# Shaping a nanobody against a MarR-type protein

The target is a protein containing a MarR-type helix-turn-helix domain, a fold common in bacterial transcription regulators. The site lies almost entirely on helices and mixes hydrophobic side chains with polar and charged ones, many of them acidic.

Target sequence: MSIKNEAEDRAAQIIHTMRRLATRTVLFHQAAAQSLGLFPTDLKSADLLNELGPLTAGELSEKTGLSSGAVTALIDRLEKAGYAKREKDPKDKRRVIIVPLTAGKSQVKELFRSLSTSTKELTNEYKPEELDLIIQFITEAADIMEQELQLLKSKL

Starting nanobody: QVQLQESGGGLVQAGGSLRLSCAVSGSVKFIIFMGWYRQAPGKQREFVASISSGGSTYYRDSVKGRFTISRDNAKNTVYLQMNSLKPEDTAVYYCNALILKDDWFFEAARYWGQGTQVTVSS

Backbone model:
């Protein structure tokens, strides 16, 4: 087999195995969110809210890219699940802020605990330099995916 | 808030040397790796070098043996020693860091500097 044919075969193998992992990740996140009464995108928005702290609905809409109607529905789901709540802004009682609730983070963390443990055990089978190379490749692959996602979105 | 600040760029003749540095400031929990990318006019940004928290280094083939990446973990600073510079090394050089966030998904986040210009004249 030629060197060119061997290299192309490995690229195809990487692409197909990455697609398998991506599908399993999506399915796992969907099941985790469903167990909490949420959509997978709700957990990402809750994570953003937890990182940035209390936000108005307008600020959350801007940060998530969701329409005002979609953000209102998101906030309703997070509030019902106990992961956020609406409060009046102490500086302006006509304004409503969305405050993250930290108890939800612990529940999400517990859902992922067994997966994290199994993944750590897998990494024990590899040398540090091998893991560093894997991390570098995955990081670059995620960059490509983000670039391709933005390109796809720009086509509306 | 995490910020990356590059320094050390400039104009140099072919065969010359430059040392880039990049300091990471702000509330930083854990830096998985630090590295350098570059972008020449009209071209895509390309990987140059990276260094892991454990000291493992990786280089683009075209810079191997000419560039050396190093890291000072106490200062959260990465360096790129660039020797035997060629006109094709002319680009904006971007520092980057992969930083572990304490979030709901424990996702790593990628942070970028604003870039520093390196120009190699023939």
């Amino acid at each position: 087999m030629s060197i060119k044919n061997e290299a192309e075969d490995r690229a195809a193998q990487i692409i197909h195995t990455m697609r398998r992992l991506a599908t399993r990740t999506v399915l796992f996140h969907q099941a985790a969110a469903q167990s909490l009464g949420l959509f997978p995108t709700d957990l990402k928005s809750a994570d953003l809210l937890n990182e940035l702290g209390p936000l108005t609905a307008g600020e959350l809409s801007e940060k998530t890219g969701l329409s005002s109607g979609a953000v209102t529905a998101l906030i309703d789901r997070l509030e019902k699940a106990g992961y956020a709540k609406r409060e009046k802004d102490p500086k302006d009682k006509r304004r409503v802020i969305i405050v993250p609730l930290t108890a939800g983070k612990s529940q999400v963390k517990e859902l992922f605990r067994s997966l994290s443990t199994s993944t750590k055990e897998l990494t024990n089978e590899y040398k540090p330099e091998e893991l560093d190379l894997i991390i570098q490749f995955i990081t670059e692959a995620a960059d490509i995916m983000e670039q391709e996602l933005q390109l796809l979105k720009s086509k509306l | 808030q995490v910020q990356l600040q590059e320094s050390g760029g400039g104009l140099v003749q072919a065969g010359g040397s430059l040392r880039l540095s990049c300091a990471v400031s702000g509330s930083v929990k854990f830096i998985i790796f630090m590295g350098w990318y570059r972008q020449a006019p009209g071209k895509q940004r390309e990987f140059v070098a990276s260094i892991s928290s454990g000291g493992s280094t990786y280089y683009r083939d075209s810079v191997k043996g000419r560039f050396t990446i190093s890291r000072d973990n106490a200062k959260n600073t990465v360096y790129l020693q660039m020797n035997s510079l060629k006109p094709e090394d002319t680009a904006v050089y971007y520092c980057n860091a992969l930083i572990l966030k304490d979030d709901w998904f424990f996702e790593a986040a990628r942070y970028w500097g604003q870039g520093t210009q390196v120009t190699v004249s023939s």

Residues are numbered sequentially along each chain, without an antibody numbering scheme. All structures and binding effects here are computed, so however plausible they look, none has been measured. Each candidate carries substitutions in the binder and is compared with the reference, the best design so far.

## 1. What do S56D and F106L do together?

They bring a large predicted loss. In the reference, binder S56 in CDR2 hydrogen-bonds to target D132, and binder F106 in CDR3 rests against target K109. The candidate has no reliable pose. An aspartate could repel D132, and leucine offers less surface than a ring, but the pair cannot tell us which matters.

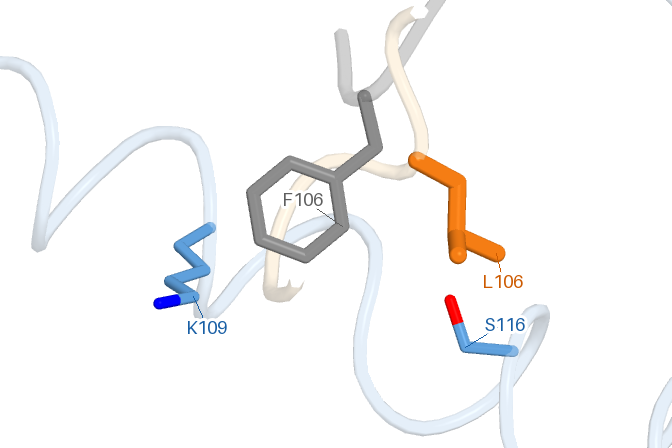
F106L overlaid on the reference pose near target K109 and S116, with the old side chain gray, the new one orange and target residues blue. In every panel, a dashed line is a polar contact in that particular model; the text follows the consensus of the predictions, so the two can differ.

## 2. How do Y58E and F106Y fare?

Predicted binding is sharply reduced. Binder Y58 in CDR2 lies against target D132, L133 and Q136 and hydrogen-bonds to the backbone of E129 and L133. Glutamate would replace that ring with a negative charge beside acidic residues, while F106Y adds a hydroxyl near target K109. The model cannot place this candidate with confidence, and either substitution could be responsible.

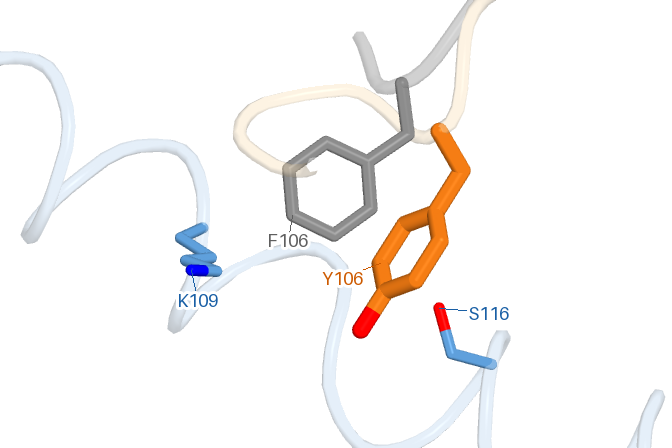
F106Y overlaid on the reference pose, with target K109 and S116.

## 3. What happens with Y58F?

This substitution is expected to enhance affinity, and the candidate becomes the reference. Phenylalanine gives up the backbone hydrogen bonds but still packs against target D132, L133 and Q136. Elsewhere, binder F33 reaches D132, and binder D102 loses its salt bridge to target K105. The ring appears to be the useful part, perhaps because the hydroxyl's bonds do not repay the cost of removing it from water.

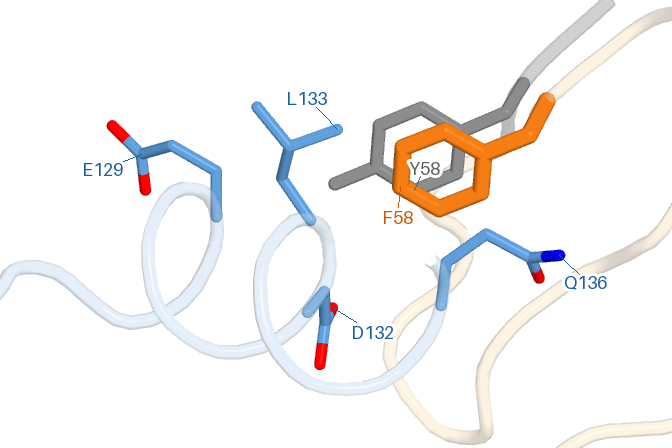
Y58F with target E129, D132, L133 and Q136.

## 4. What does A109Y do in CDR3?

Predicted binding is essentially unchanged, so the reference stays. Binder A109 has no lasting contact with the target, and tyrosine only grazes target K44 and D47. There seems to be room for the ring, but little for it to hold.

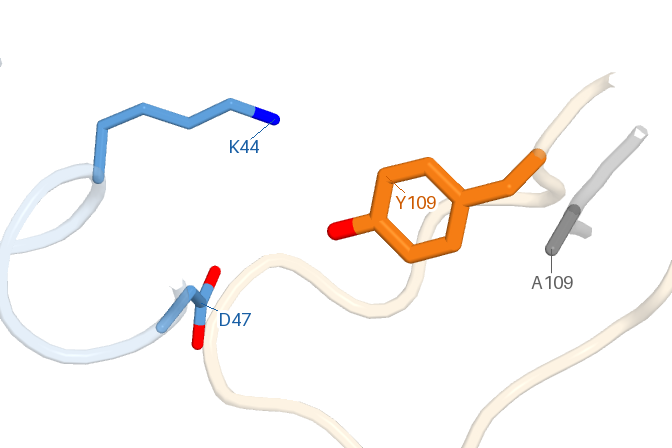
A109Y with target K44 and D47.

## 5. How does the interface respond to S50I?

The result is a predicted loss. Binder S50 in CDR2 hydrogen-bonds to target Q136, whereas isoleucine can only lean against it. Other contacts shift, including a new hydrogen bond from binder Y37 to target E140, without making up the difference. The glutamine's amide probably favors a small polar partner.

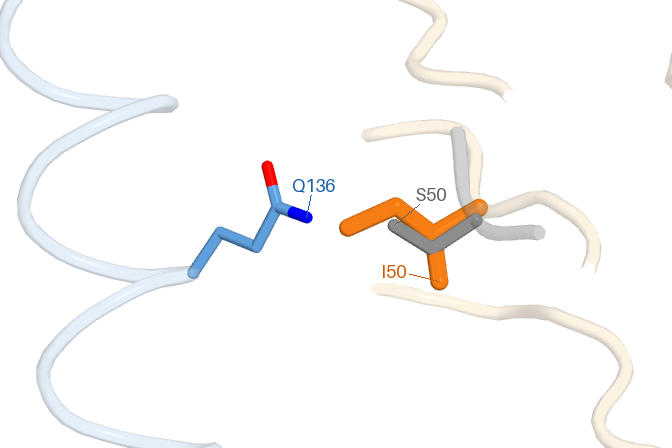
S50I with target Q136.

## 6. What comes of combining S56T and F105W?

Predicted affinity stays about level, and neither is kept. Threonine preserves serine's hydrogen bond to target D132. In CDR3, binder F105 touches target L43, K44 and D47, while tryptophan touches L43 and V108. Its neighbor W104 loses contact with target A46 and Y83, so the larger ring may simply trade one set of contacts for another.

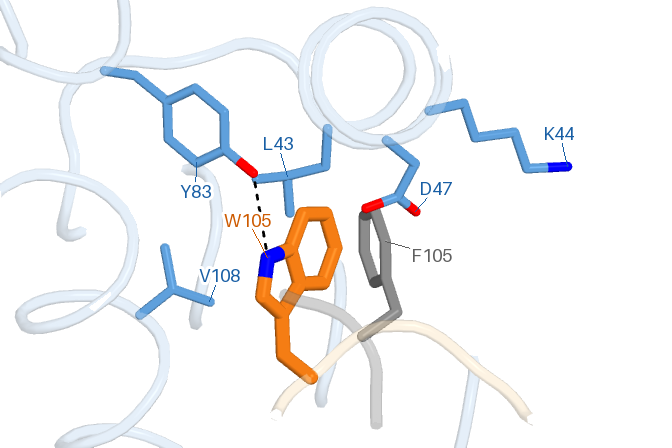
F105W with target L43, K44, D47, Y83 and V108.

## 7. And what about F105L?

There is no appreciable predicted change, and the reference stands. Leucine keeps the packing on target L43 and K44 and lets go of D47. Since phenylalanine, tryptophan and leucine all reach L43, hydrophobic contact there may matter more than aromatic character.

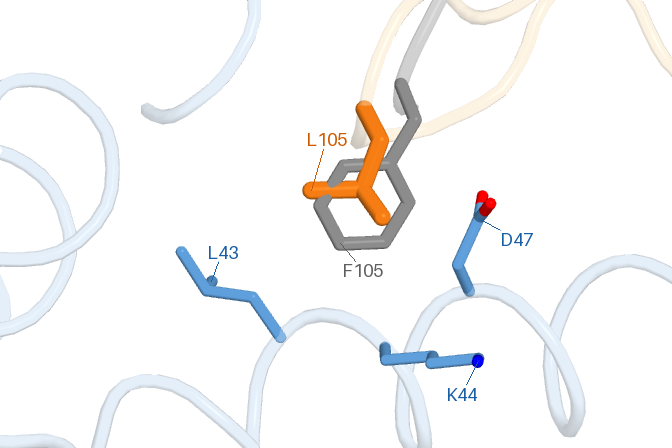
F105L with target L43, K44 and D47.

## 8. What does S52E do in CDR2?

It is expected to reduce affinity. Binder S52 hydrogen-bonds to target D132, and glutamate replaces that bond with a negative charge close to another. Binder F33 also shifts from target D132, I135 and Q136 to T139. Repulsion is the likely cause, possibly disturbing the nearby packing too.

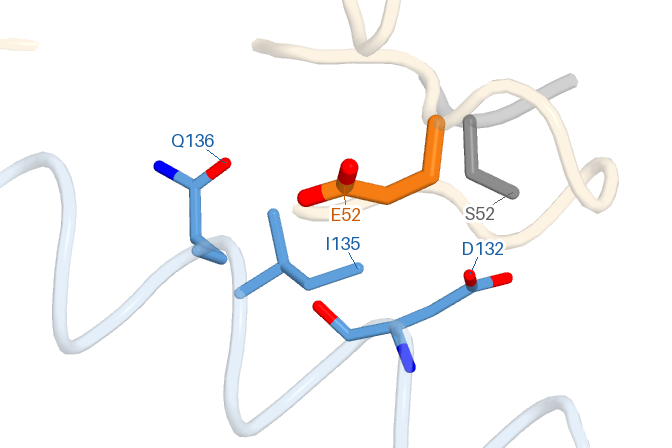
S52E with target D132, I135 and Q136.

## 9. How do F33L and A109Y work as a pair?

They give a predicted gain, and both enter the reference. In CDR1, binder F33 contacts target D132, I135 and Q136, whereas leucine settles on I135 and T139. Binder Y109 again only brushes target K44 and D47. Because A109Y alone was neutral, the gain probably comes from F33L, by itself or with the tyrosine's help. A smaller aliphatic side chain may fit this helix surface better.

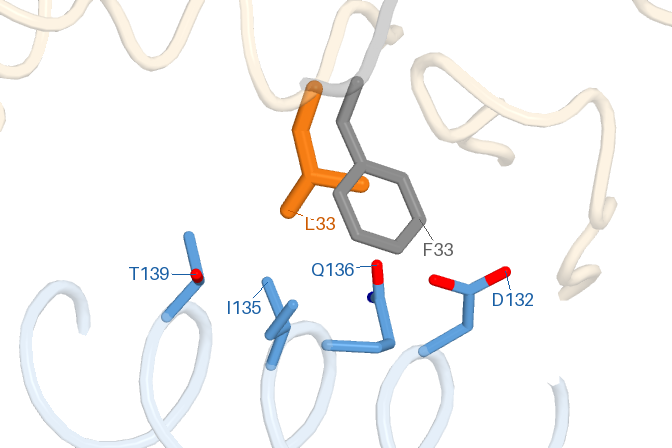
F33L with target D132, I135, Q136 and T139.

## 10. What follows from F105M and R110Y?

A large predicted loss follows. In the current reference, binder F105 packs against target H29, L43 and F112, and binder R110 in CDR3 forms a salt bridge with target D143. No dependable pose emerges for the candidate. Tyrosine cannot supply the positive charge, and position 105 has tolerated other hydrophobic residues, so R110Y is the stronger suspect, though it is not tested alone.

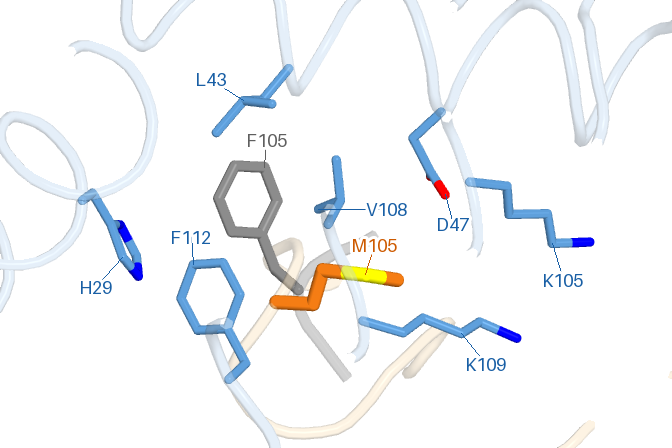
F105M with target H29, L43, D47, K105, V108, K109 and F112.

## 11. What is the effect of L33I with S50D?

The pair is expected to reduce affinity greatly. Binder L33 sits on target I135 and T139, and binder S50 bonds to target Q136, but the candidate's placement is too uncertain to show what replaces these contacts. Isoleucine branches closer to the backbone and may fit differently, while aspartate brings negative charge toward an acidic helix. Their effects cannot be separated.

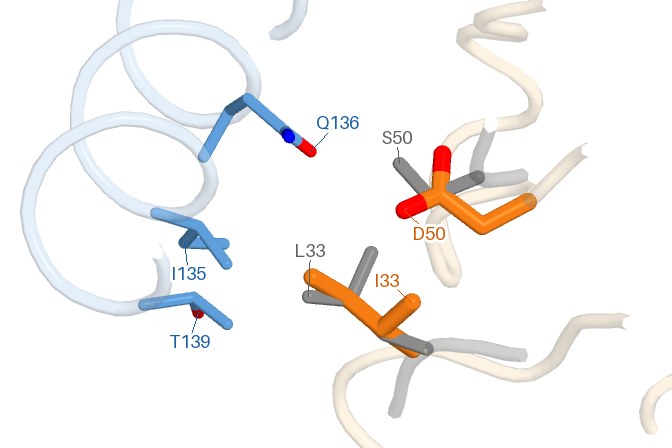
L33I and S50D with target I135, Q136 and T139.

## 12. What does D102E change?

It leaves predicted binding about the same and is not adopted. In the reference, binder D102 in CDR3 makes a backbone hydrogen bond to target K105 and a salt bridge with target K109. The longer glutamate holds no steady contact, which suggests that these interactions contribute little overall.

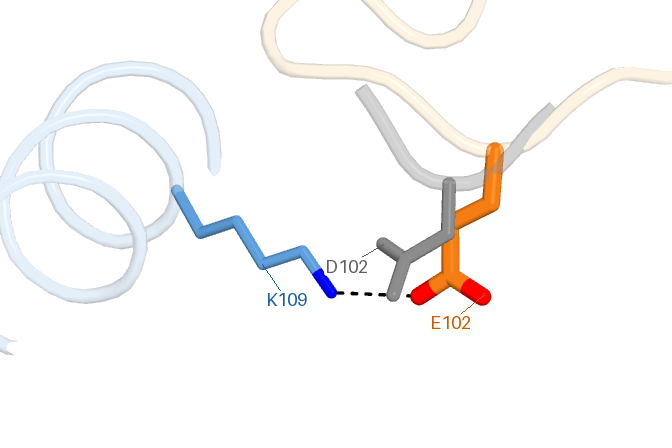
D102E with target K109.

## 13. What if D102E is joined by E107A?

Predicted binding is improved, making this the new reference. Binder E102 gives up the aspartate's contacts and barely reaches target N50 and T102. Binder position 107 has no stable contact as either glutamate or alanine, but CDR3 rearranges around it. Binder Y109 now packs on and hydrogen-bonds to target D47, which binder W104 releases, and binder K101 trades its salt bridge with target E51 for a bond to the N50 backbone.

Since D102E alone was neutral, E107A is implicated, alone or in combination. Removing an unpaired negative charge may help the loop settle beside acidic target residues.

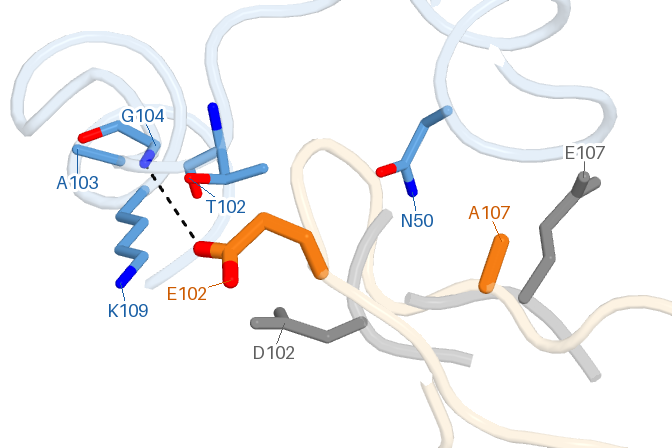
D102E and E107A with target N50, T102, A103, G104 and K109.

## 14. How does F58Q compare?

It brings a predicted loss. Binder F58 spans target D132, L133 and Q136, while glutamine keeps only Q136. A new contact between binder Y109 and target N50 does not compensate. This supports the idea that position 58 benefits from a broad hydrophobic face against L133.

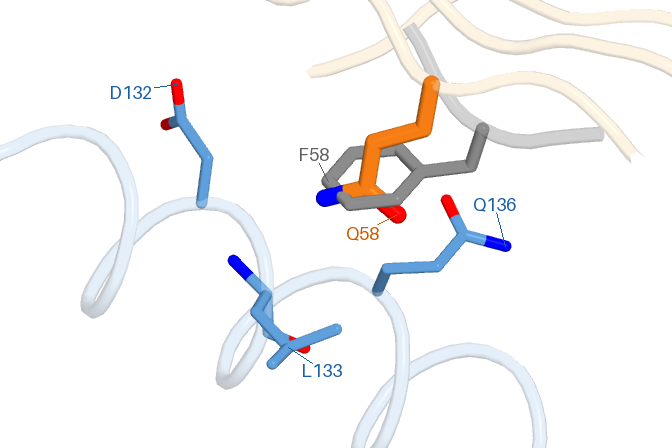
F58Q with target D132, L133 and Q136.

## 15. What happens when S52G accompanies F58N?

Predicted binding is much reduced. Glycine loses the serine's hydrogen bond and packing with target D132, and asparagine, in place of the ring, scarcely meets target Q136. Binder Y37 also loses a hydrogen bond to target D143. Both substitutions strip contacts from the same helix, so both may contribute.

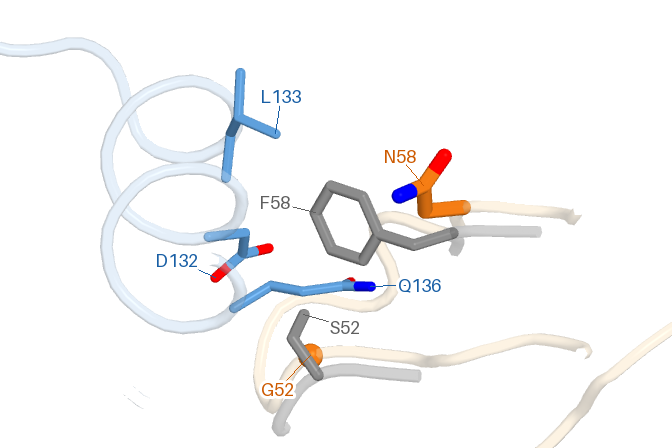
F58N and S52G with target D132, L133 and Q136.

## 16. What does S56T do on its own?

Predicted affinity holds steady, and the reference is retained. Threonine hydrogen-bonds to and packs on target D132 just as binder S56 does. The shared hydroxyl seems sufficient, with the extra methyl group adding little.

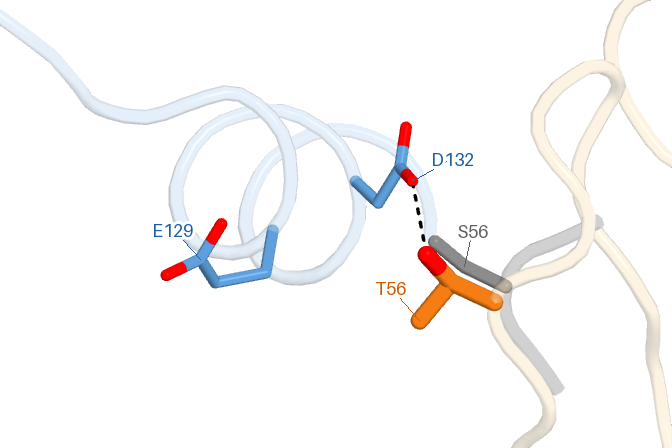
S56T with target E129 and D132.

## What the predictions favor for this target

The best design is candidate 13, carrying F33L, Y58F, D102E, E107A and A109Y. Its modelled interface is confident, and its predicted binding is greatly improved over the start.

Final nanobody: QVQLQESGGGLVQAGGSLRLSCAVSGSVKFIILMGWYRQAPGKQREFVASISSGGSTFYRDSVKGRFTISRDNAKNTVYLQMNSLKPEDTAVYYCNALILKEDWFFAAYRYWGQGTQVTVSS

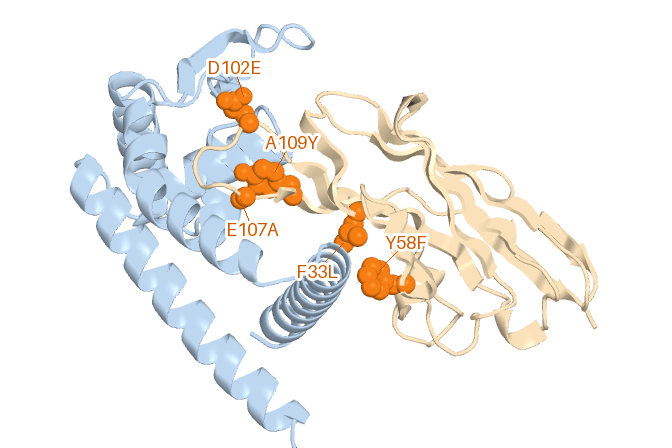
The whole final complex, with the target pale blue, the binder pale orange and side chains that differ from the start as orange spheres.

Along the target helix bearing D132, L133, Q136 and T139, the predictions favor small hydroxyl side chains at binder positions 50, 52 and 56, phenylalanine at 58 and leucine at 33. Further along, binder R110 pairs with target D143, a charge that looks worth keeping, and binder framework residues Y37, Q44, F47 and W112 extend the interface.

In CDR3, binder W104, F105 and F106 cover target L43, A46, V108 and F112. Position 105 tolerates several large hydrophobic side chains, while 106 is changed only in pairs, both with large predicted losses. Binder Y109 hydrogen-bonds to target D47 and N50, and alanine appears preferable to glutamate at binder position 107.

The predictions argue against placing acidic side chains near target D132, replacing binder S50 with a bulky hydrophobic residue, or exchanging the ring at binder position 58 for a polar side chain.